# Substitutions in a minibinder against a DUF4304 protein

The target is a DUF4304 domain-containing protein from the Bacteroidota/Chlorobiota group.

Target sequence: MDNKEFKVLFGIIAKENSFERAFGGWFKESPECIAVLDLQKSNYGNYYQLMFKVYVQGMFGNVYIKSKTLLKNTGSVFRGEPPEYKDVFDLDVPIDDEKRKQKLESLFTGFIVPFTDEALTREGIKGLAQKEAVYLLPAVKEQLELLST

Starting minibinder sequence: MKKLFLKIEFGEHIAVFDLSEKEDVRAAIELFMDLLKKNIPMEIAARESDDDDDWTEITKDEAREILKEAAKEVLK

Predicted complex (target, then binder):
Amino acid sequence: MDNKEFKVLFGIIAKENSFERAFGGWFKESPECIAVLDLQKSNYGNYYQLMFKVYVQGMFGNVYIKSKTLLKNTGSVFRGEPPEYKDVFDLDVPIDDEKRKQKLESLFTGFIVPFTDEALTREGIKGLAQKEAVYLLPAVKEQLELLST
Amino acid sequence: MKKLFLKIEFGEHIAVFDLSEKEDVRAAIELFMDLLKKNIPMEIAARESDDDDDWTEITKDEAREILKEAAKEVLK
Repeated sequence: MDNKEFKVLFGIIAKENSFERAFGGWFKESPECIAVLDLQKSNYGNYYQLMFKVYVQGMFGNVYIKSKTLLKNTGSVFRGEPPEYKDVFDLDVPIDDEKRKQKLESLFTGFIVPFTDEALTREGIKGLAQKEAVYLLPAVKEQLELLST
Repeated sequence: MKKLFLKIEFGEHIAVFDLSEKEDVRAAIELFMDLLKKNIPMEIAARESDDDDDWTEITKDEAREILKEAAKEVLK
């Protein structure tokens, strides 16, 4: 599978899981948050890094809209793909195309969807932080408490 | 283009900061200092604008200088 084929496959699966393609990334929104999937190609090898970014409405007084800016910045919540899925994103690893597709589908249903659905609310983000599934900066923790009251 | 981006990786986490944006500079500084304070290993890279795959690995000392200069620019 080449780079173009992989990006097409990723986009098909993302769309099937309710992500909207825009500005070169994939977006999911709720009243409280915008979640972004940012797929970046390495210039050191034939692999991608998947970046998760979540922007919380009202954070530091900001109002966020779906835009190219959200792909360039960091969110209040950020992380990468789980390490057991790194081989899916490495096109030099000899994985059969159908197996790569199946593992990418499993990543979406088993991690991406549950993670982003929880991260699309302020209460869900607090729960993720309690489980140590995300790293919250002190300023972000402070803002989440202010927004809750 | 003189736009500069910083990427910090630690554990299973990855963050990318647009250093032309005040909020991103503040967040990058806070993350960098918190990881240093907690002695958490980090991998750092920088990228100039307009080429998404042009990351260059940098040292903690280089990152510190980049963040100091970025803070001066956004605090005018």

Every structure and effect on binding described here is computed by a prediction model, and none has been measured.

## Step 1: H13F/A15R

Predicted binding after H13F/A15R is far worse than that of the starting design, our initial working design. Both positions lie on the binder's second strand, where H13 rests against target F78, V134 and Y135, and A15 against F78. The variant has no reliable docked position. Arginine may be too long and charged for this hydrophobic spot, but histidine's polar ring is lost at the same time.

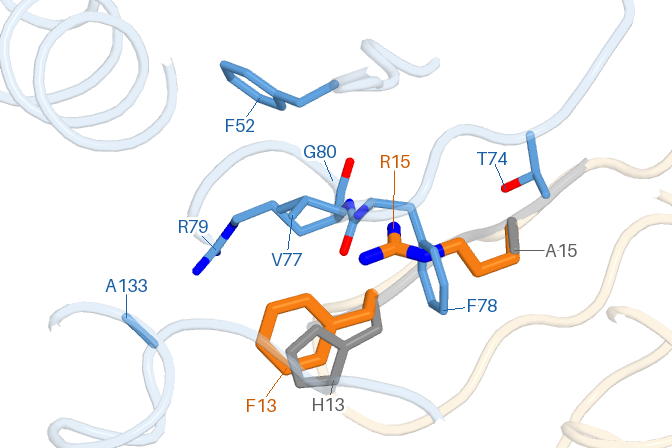
H13F/A15R laid onto the earlier design's pose near target T74, F78 and R79, with old side chains gray, new ones orange and target residues blue. Only one of the repeated predictions is pictured each time, with dashes for its possible hydrogen bonds; a bond that most other predictions lack is treated as absent in the text.

## Step 2: E12Q/L31A/R47Y/W55Y

E12Q/L31A/R47Y/W55Y weakens predicted affinity for the target. On the binder's first helix, L31 covers target F78, Y135 and L137, whereas alanine only grazes the last two. Binder loop residue 12 trades its salt bridge to target R79 for a hydrogen bond. The hydrogen bond to target Q40 passes from binder W55, in a loop, to Y47, on the third strand. Lost leucine packing is a plausible cause, though it is not tested alone.

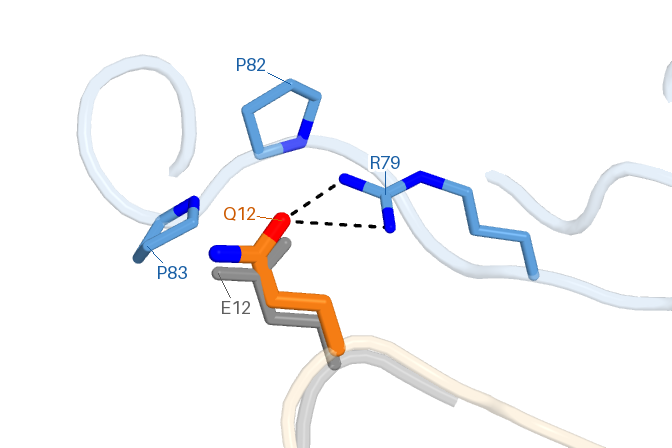
E12Q beside target R79, P82 and P83.

## Step 3: E12Q/A15Y/E30Y/D53T

Grafting E12Q/A15Y/E30Y/D53T onto the working design is expected to loosen its grip greatly. The model cannot place this variant with confidence. Besides altering the contact with target R79, it replaces binder helix residue E30, which hydrogen bonds to the backbone of target A139, and loop residue D53, which leans on target K41. Position 15 again receives a bulky side chain, which may crowd target F78.

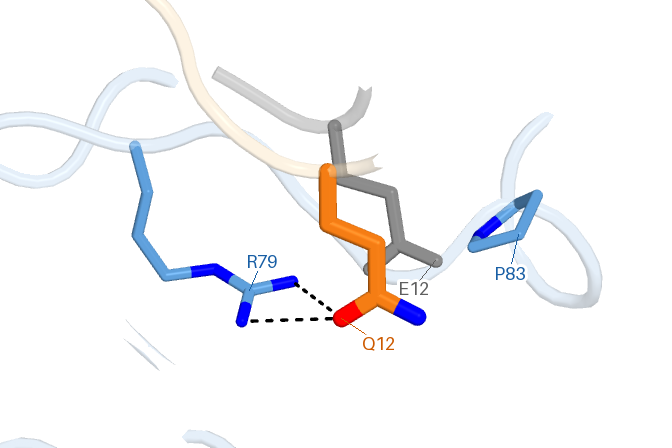
E12Q with target R79 and P83.

## Step 4: E9L/F10L/A15G/L35F

With E9L/F10L/A15G/L35F in place, the modelled binder engages the target far less well, and no convincing complex forms. On the binder's first strand, leucine cannot reproduce E9's hydrogen bond to target Q49, or F10's aromatic surface against target F78 and Y135. Binder A15 also loses its methyl group, while L35, at the fringe of target Y135, grows. Any of these could contribute.

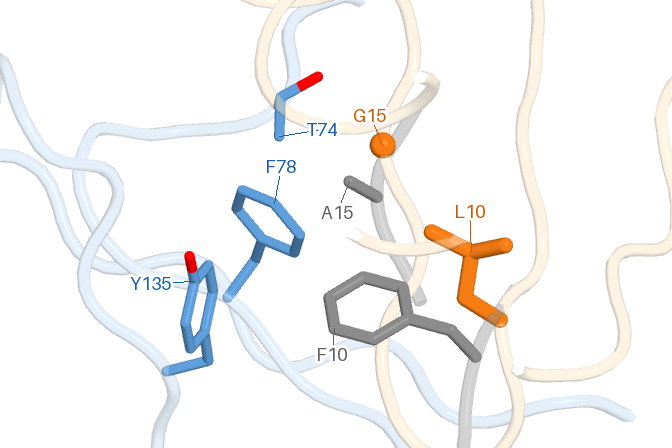
A15G and F10L near target T74, F78 and Y135.

## Step 5: E9R/E30I

For the E9R/E30I variant, predicted affinity falls sharply. Its docking is uncertain, so only the old contacts offer clues. Binder E9 hydrogen bonds to target Q49, and arginine reverses its charge. Binder E30 lies along target L137 and P138 and bonds to the backbone of A139, at the start of a helix. Such sites often welcome a carboxylate, which isoleucine lacks.

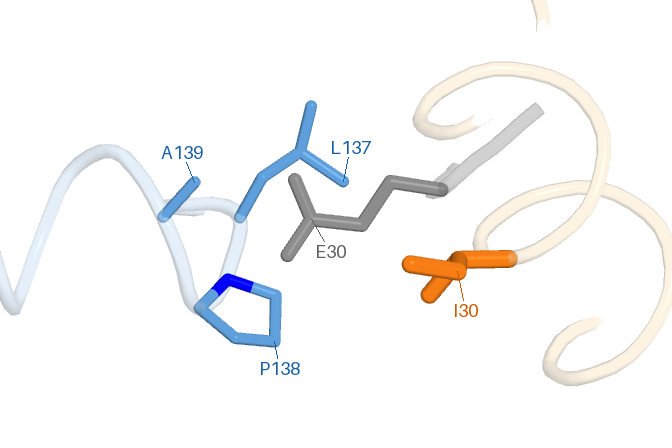
E30I next to target L137, P138 and A139.

## Step 6: D52G

The binder is altered by D52G, and its predicted grip stays about the same. This loop aspartate only brushes target Q40 and K41, and glycine makes no lasting contact. The side chain appears dispensable, but the substitution is not carried forward.

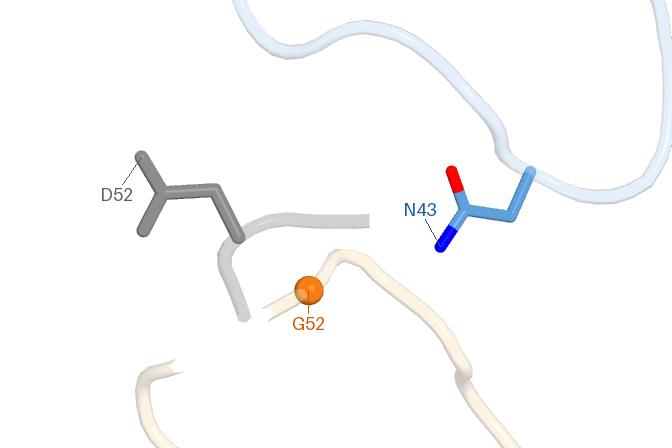
D52G near target N43.

## Step 7: E12Y/V16A/E23F/D34L

Computed binding after E12Y/V16A/E23F/D34L is much worse than that of the working design, with no dependable binding geometry. The binder gives up E12's salt bridge to target R79 and helix residue D34's hydrogen bond to target Y135. On the second strand, alanine offers target M51 less surface than V16 does. Binder E23, on the helix near target F60 and N62, becomes aromatic. These effects cannot be separated.

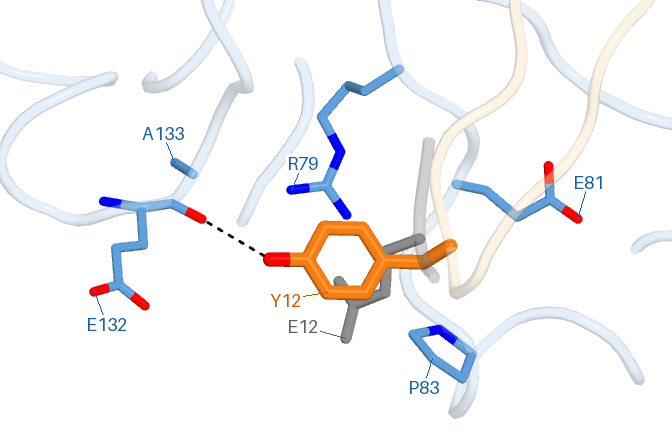
E12Y among target R79, E81, P83, E132 and A133.

## Step 8: H13L

H13L severely weakens predicted affinity, leaving the model unable to settle on a complex. This single substitution shows how sensitive the position is. Binder H13 fits against target F78, V134 and Y135, and although leucine is more hydrophobic, it is branched rather than flat. The site probably wants a ring, perhaps one with a polar edge.

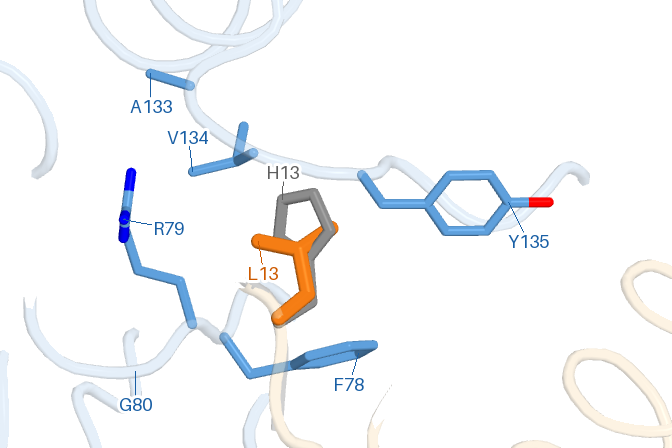
H13L with target F78, V134, Y135 and their neighbors.

## Step 9: E30H/D54P

Adding E30H/D54P to the working design loosens its modelled grip. Binder H30 still touches target L137, but lacks the glutamate's packing with P138 and its hydrogen bond to the A139 backbone. In the binder's loop, residue 54 goes from skimming target N43 to resting on Y44, while W55 loses its bond to target Q40. The result fits a useful role for E30, though proline could share the blame.

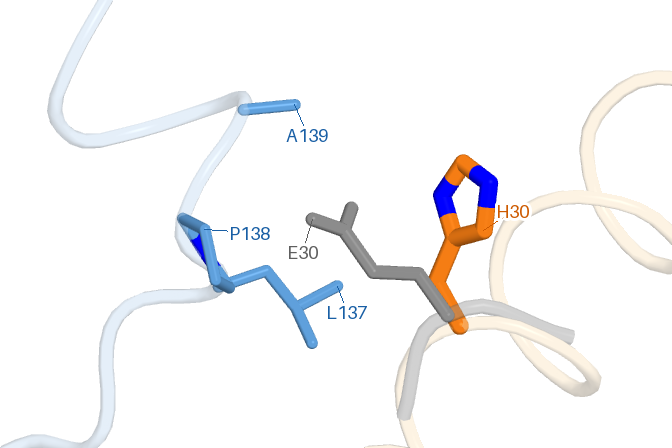
E30H beside target L137, P138 and A139.

## Step 10: F10R/V16I/R26E/E57Q

With F10R/V16I/R26E/E57Q in place, predicted engagement is far poorer, and the binder finds no clear seat. Binder R26, on the helix, has no stable target contact, and loop residue E57 only grazes target Y44, so the strand substitutions are likelier causes. F10R puts a charge where a ring meets target F78 and Y135, and V16I adds bulk against target M51.

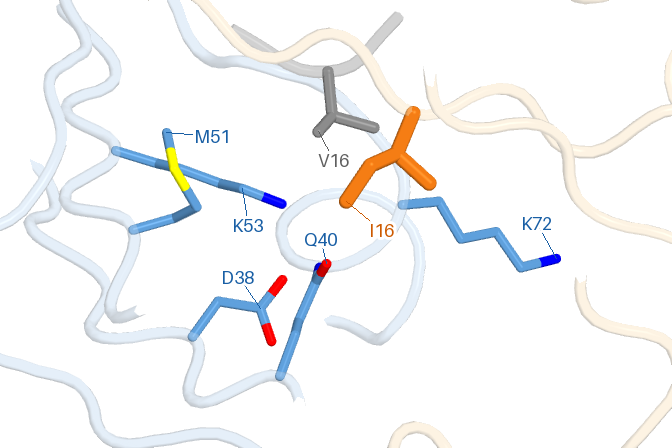
V16I surrounded by target D38, Q40, M51, K53 and K72.

## Step 11: E12P/H13Y/I14V/A15G

For the E12P/H13Y/I14V/A15G variant, computed affinity stays roughly level, and the working design is unchanged. Binder P12 loses the salt bridge to target R79 but keeps the backbone hydrogen bond to G80. Binder Y13 preserves histidine's packing, adds contact with target R79 and bonds to the backbone of E132, consistent with a preference for polar rings. Binder V14 touches target M51 and R79 as isoleucine does, while G15 largely loses contact with F78. Gains and losses may cancel.

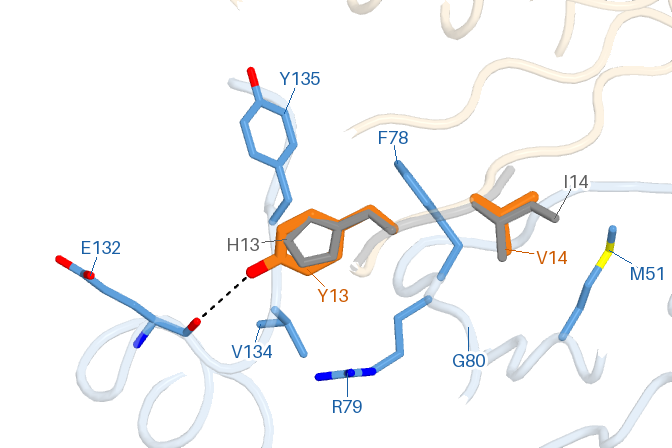
H13Y and I14V with target M51, F78, R79, E132, V134 and Y135.

## Step 12: F10L/E12Y/E23Y/D54Y

The binder receives F10L/E12Y/E23Y/D54Y, and its expected grip becomes much looser. No trustworthy complex emerges. Binder E23 and D54 are peripheral, while E12 pairs with target R79 and F10 covers target F78 and Y135. Every variant lacking F10 has fared badly, which suggests its ring matters, although other substitutions always accompany the loss.

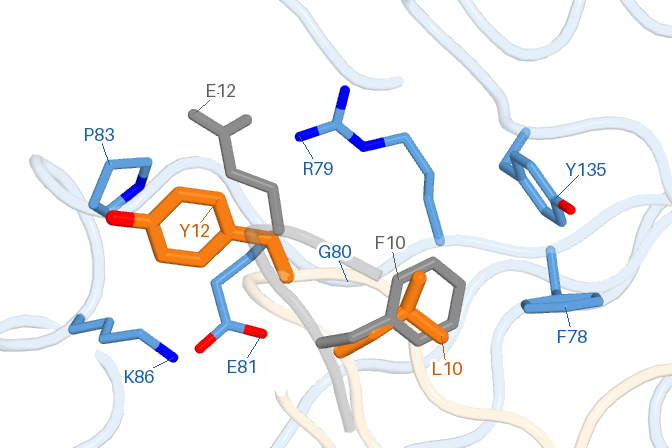
E12Y and F10L near target F78, R79, P83 and Y135.

## Step 13: A27R

Predicted binding after A27R is on par with that of the working design, which keeps its alanine. This binder helix residue hardly reaches target L137, whereas arginine hydrogen bonds to target Y64 and S76 and lies against G75. Meanwhile, binder I14 loses contact with target R79. The cost of ordering and desolvating a long, charged side chain may offset the new bonds.

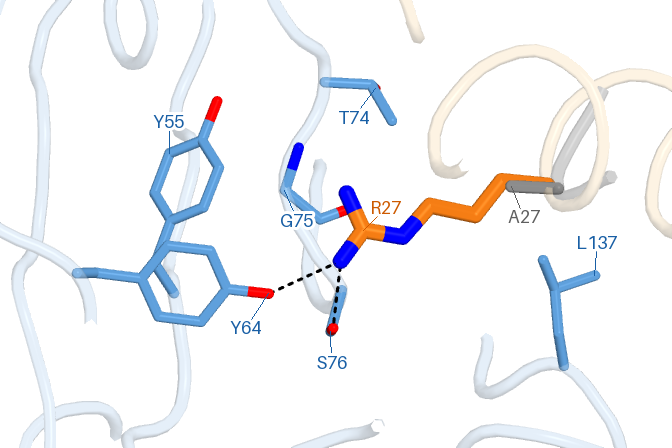
A27R with target Y64, G75, S76 and L137.

## Step 14: A15I

A15I greatly reduces predicted affinity, and the model no longer docks the binder convincingly. Binder A15 sits directly against target F78, apparently without room for a branched side chain. Arginine and tyrosine here also appeared in badly ranked variants, while glycine was tolerated in one of two combinations. Size looks like the constraint.

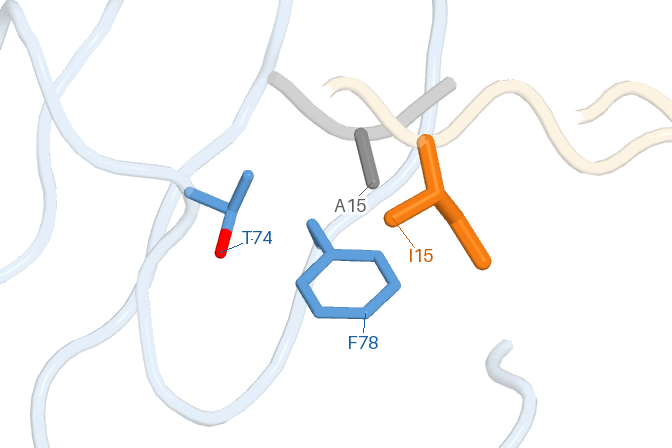
A15I beside target T74 and F78.

## Step 15: E12Q

Introducing E12Q alone leaves the modelled grip essentially unchanged, so it is not kept. Binder Q12 replaces the salt bridge to target R79 with a hydrogen bond, and retains both the packing with P83 and the backbone bond to G80. The charge seems unnecessary, which points to the other substitutions as the trouble in steps 2 and 3.

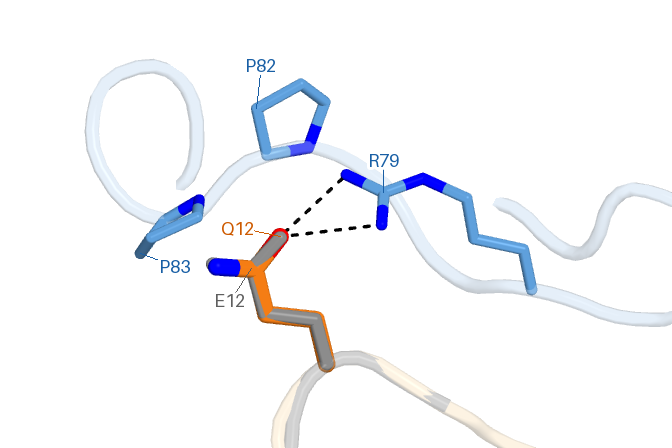
E12Q near target R79, P82 and P83.

## Step 16: E12P/I14V

With E12P/I14V in place, the target is predicted to be engaged better, and this becomes the working design. Binder P12 rests against target R79 in place of the salt bridge and keeps the backbone bond to G80. Binder V14 stays on target M51 but no longer reaches R79. Added contacts do not explain the gain. Proline may stiffen the loop and valine suits a strand, but neither is tested alone. Comparison with step 11 suggests that H13Y/A15G together cancelled this benefit.

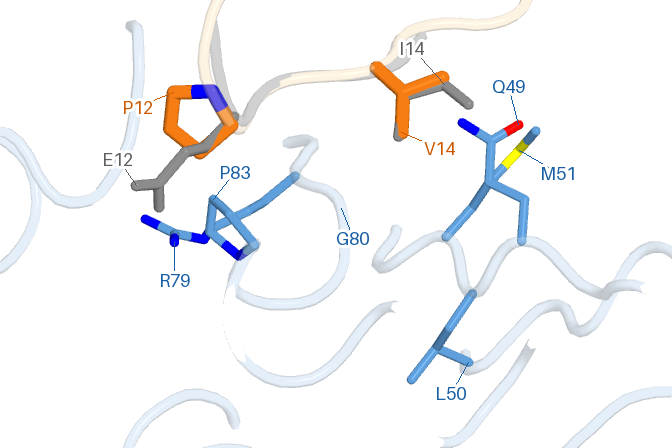
I14V and E12P with target Q49, M51, R79, G80 and P83.

## Step 17: D18N

For the D18N variant, predicted affinity rises relative to the working design, and the substitution is carried forward. On the binder's second strand, D18 only skims target K72 and N73. Asparagine packs against N73 and hydrogen bonds to it, while binder D24 gains packing with target T74. An amide can both donate and accept hydrogen bonds, which probably makes it a better partner for another asparagine.

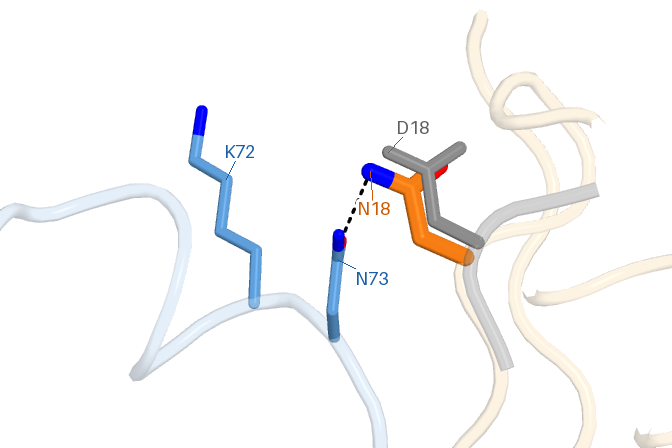
D18N beside target K72 and N73.

## Step 18: V16I/E21K/A27P/L31G

The binder is changed by V16I/E21K/A27P/L31G, and its computed grip loosens drastically, with no credible docking. Proline and glycine could both destabilize the binder's first helix, and L31G strips the side chain covering target F78, Y135 and L137. Binder V16, which touches target M51 and bonds through its backbone to T74, also grows, and loop residue E21 reverses charge near target N73. No single cause stands out.

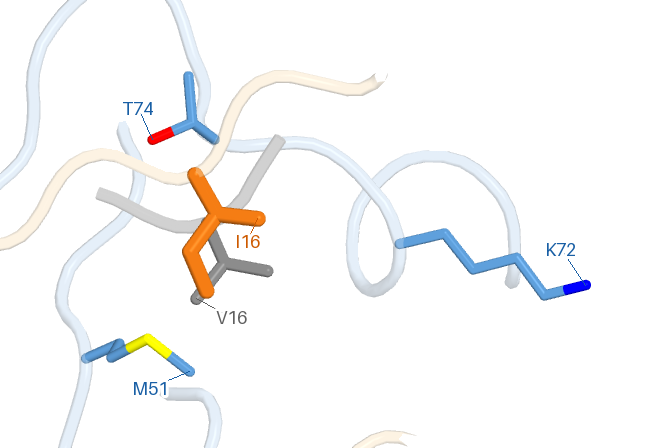
V16I with target M51, K72 and T74.

## Step 19: E21D/D34E/D52G/K76N

Predicted binding after E21D/D34E/D52G/K76N is better than that of the working design, and all four substitutions are kept. Binder E21 scarcely meets target N73, whereas the shorter aspartate packs and hydrogen bonds there. The longer E34 keeps the bond to target Y135 and also reaches P138. Binder residue 52 loses a backbone bond to target N43, and residue 76 has no lasting contact before or after. Positions 21 and 34 are the likely contributors, though neither is isolated.

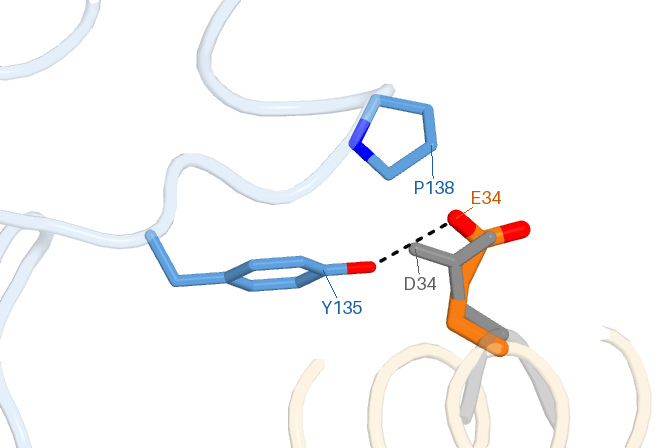
D34E next to target Y135 and P138.

## The resulting design

The best design carries E12P/I14V/D18N/E21D/D34E/D52G/K76N. It ranks far above the starting design in predicted binding, and its interface is modelled with confidence.

Final sequence: MKKLFLKIEFGPHVAVFNLSDKEDVRAAIELFMELLKKNIPMEIAARESDDGDDWTEITKDEAREILKEAAKEVLN

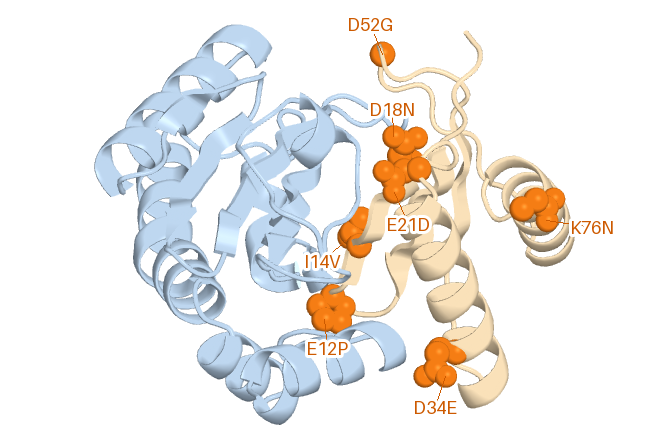
The whole final complex, with the target pale blue, the binder pale orange and side chains that differ from the start as orange spheres.

## What this target wants from a binder

The predictions favor a close fit around target F78, Y135 and L137. The clearest requirements are a small residue at binder position 15 and a ring such as histidine at 13. Binder F10 and L31 complete this cluster and look worth keeping, though that evidence comes from combined substitutions.

Alongside it, the predictions favor binder P12 and V14 as a pair, with V14 and V16 against target M51. Backbone hydrogen bonds run from binder 12 to target G80 and from binder 16 to target T74, while a salt bridge to target R79 appears optional.

At the rim, the favored side chains are polar and of suitable reach. Binder N18 and D21 meet target N73, binder E34 meets target Y135, and binder E30 meets the backbone of target A139. Binder E9 keeps its bond to target Q49 throughout the accepted designs.

The predictions argue against bulk at binder position 15, leucine at 13 and, less certainly, shrinking L31 or replacing F10 or E30. Extra hydrogen bonds, as with A27R, do not by themselves ensure better predicted binding.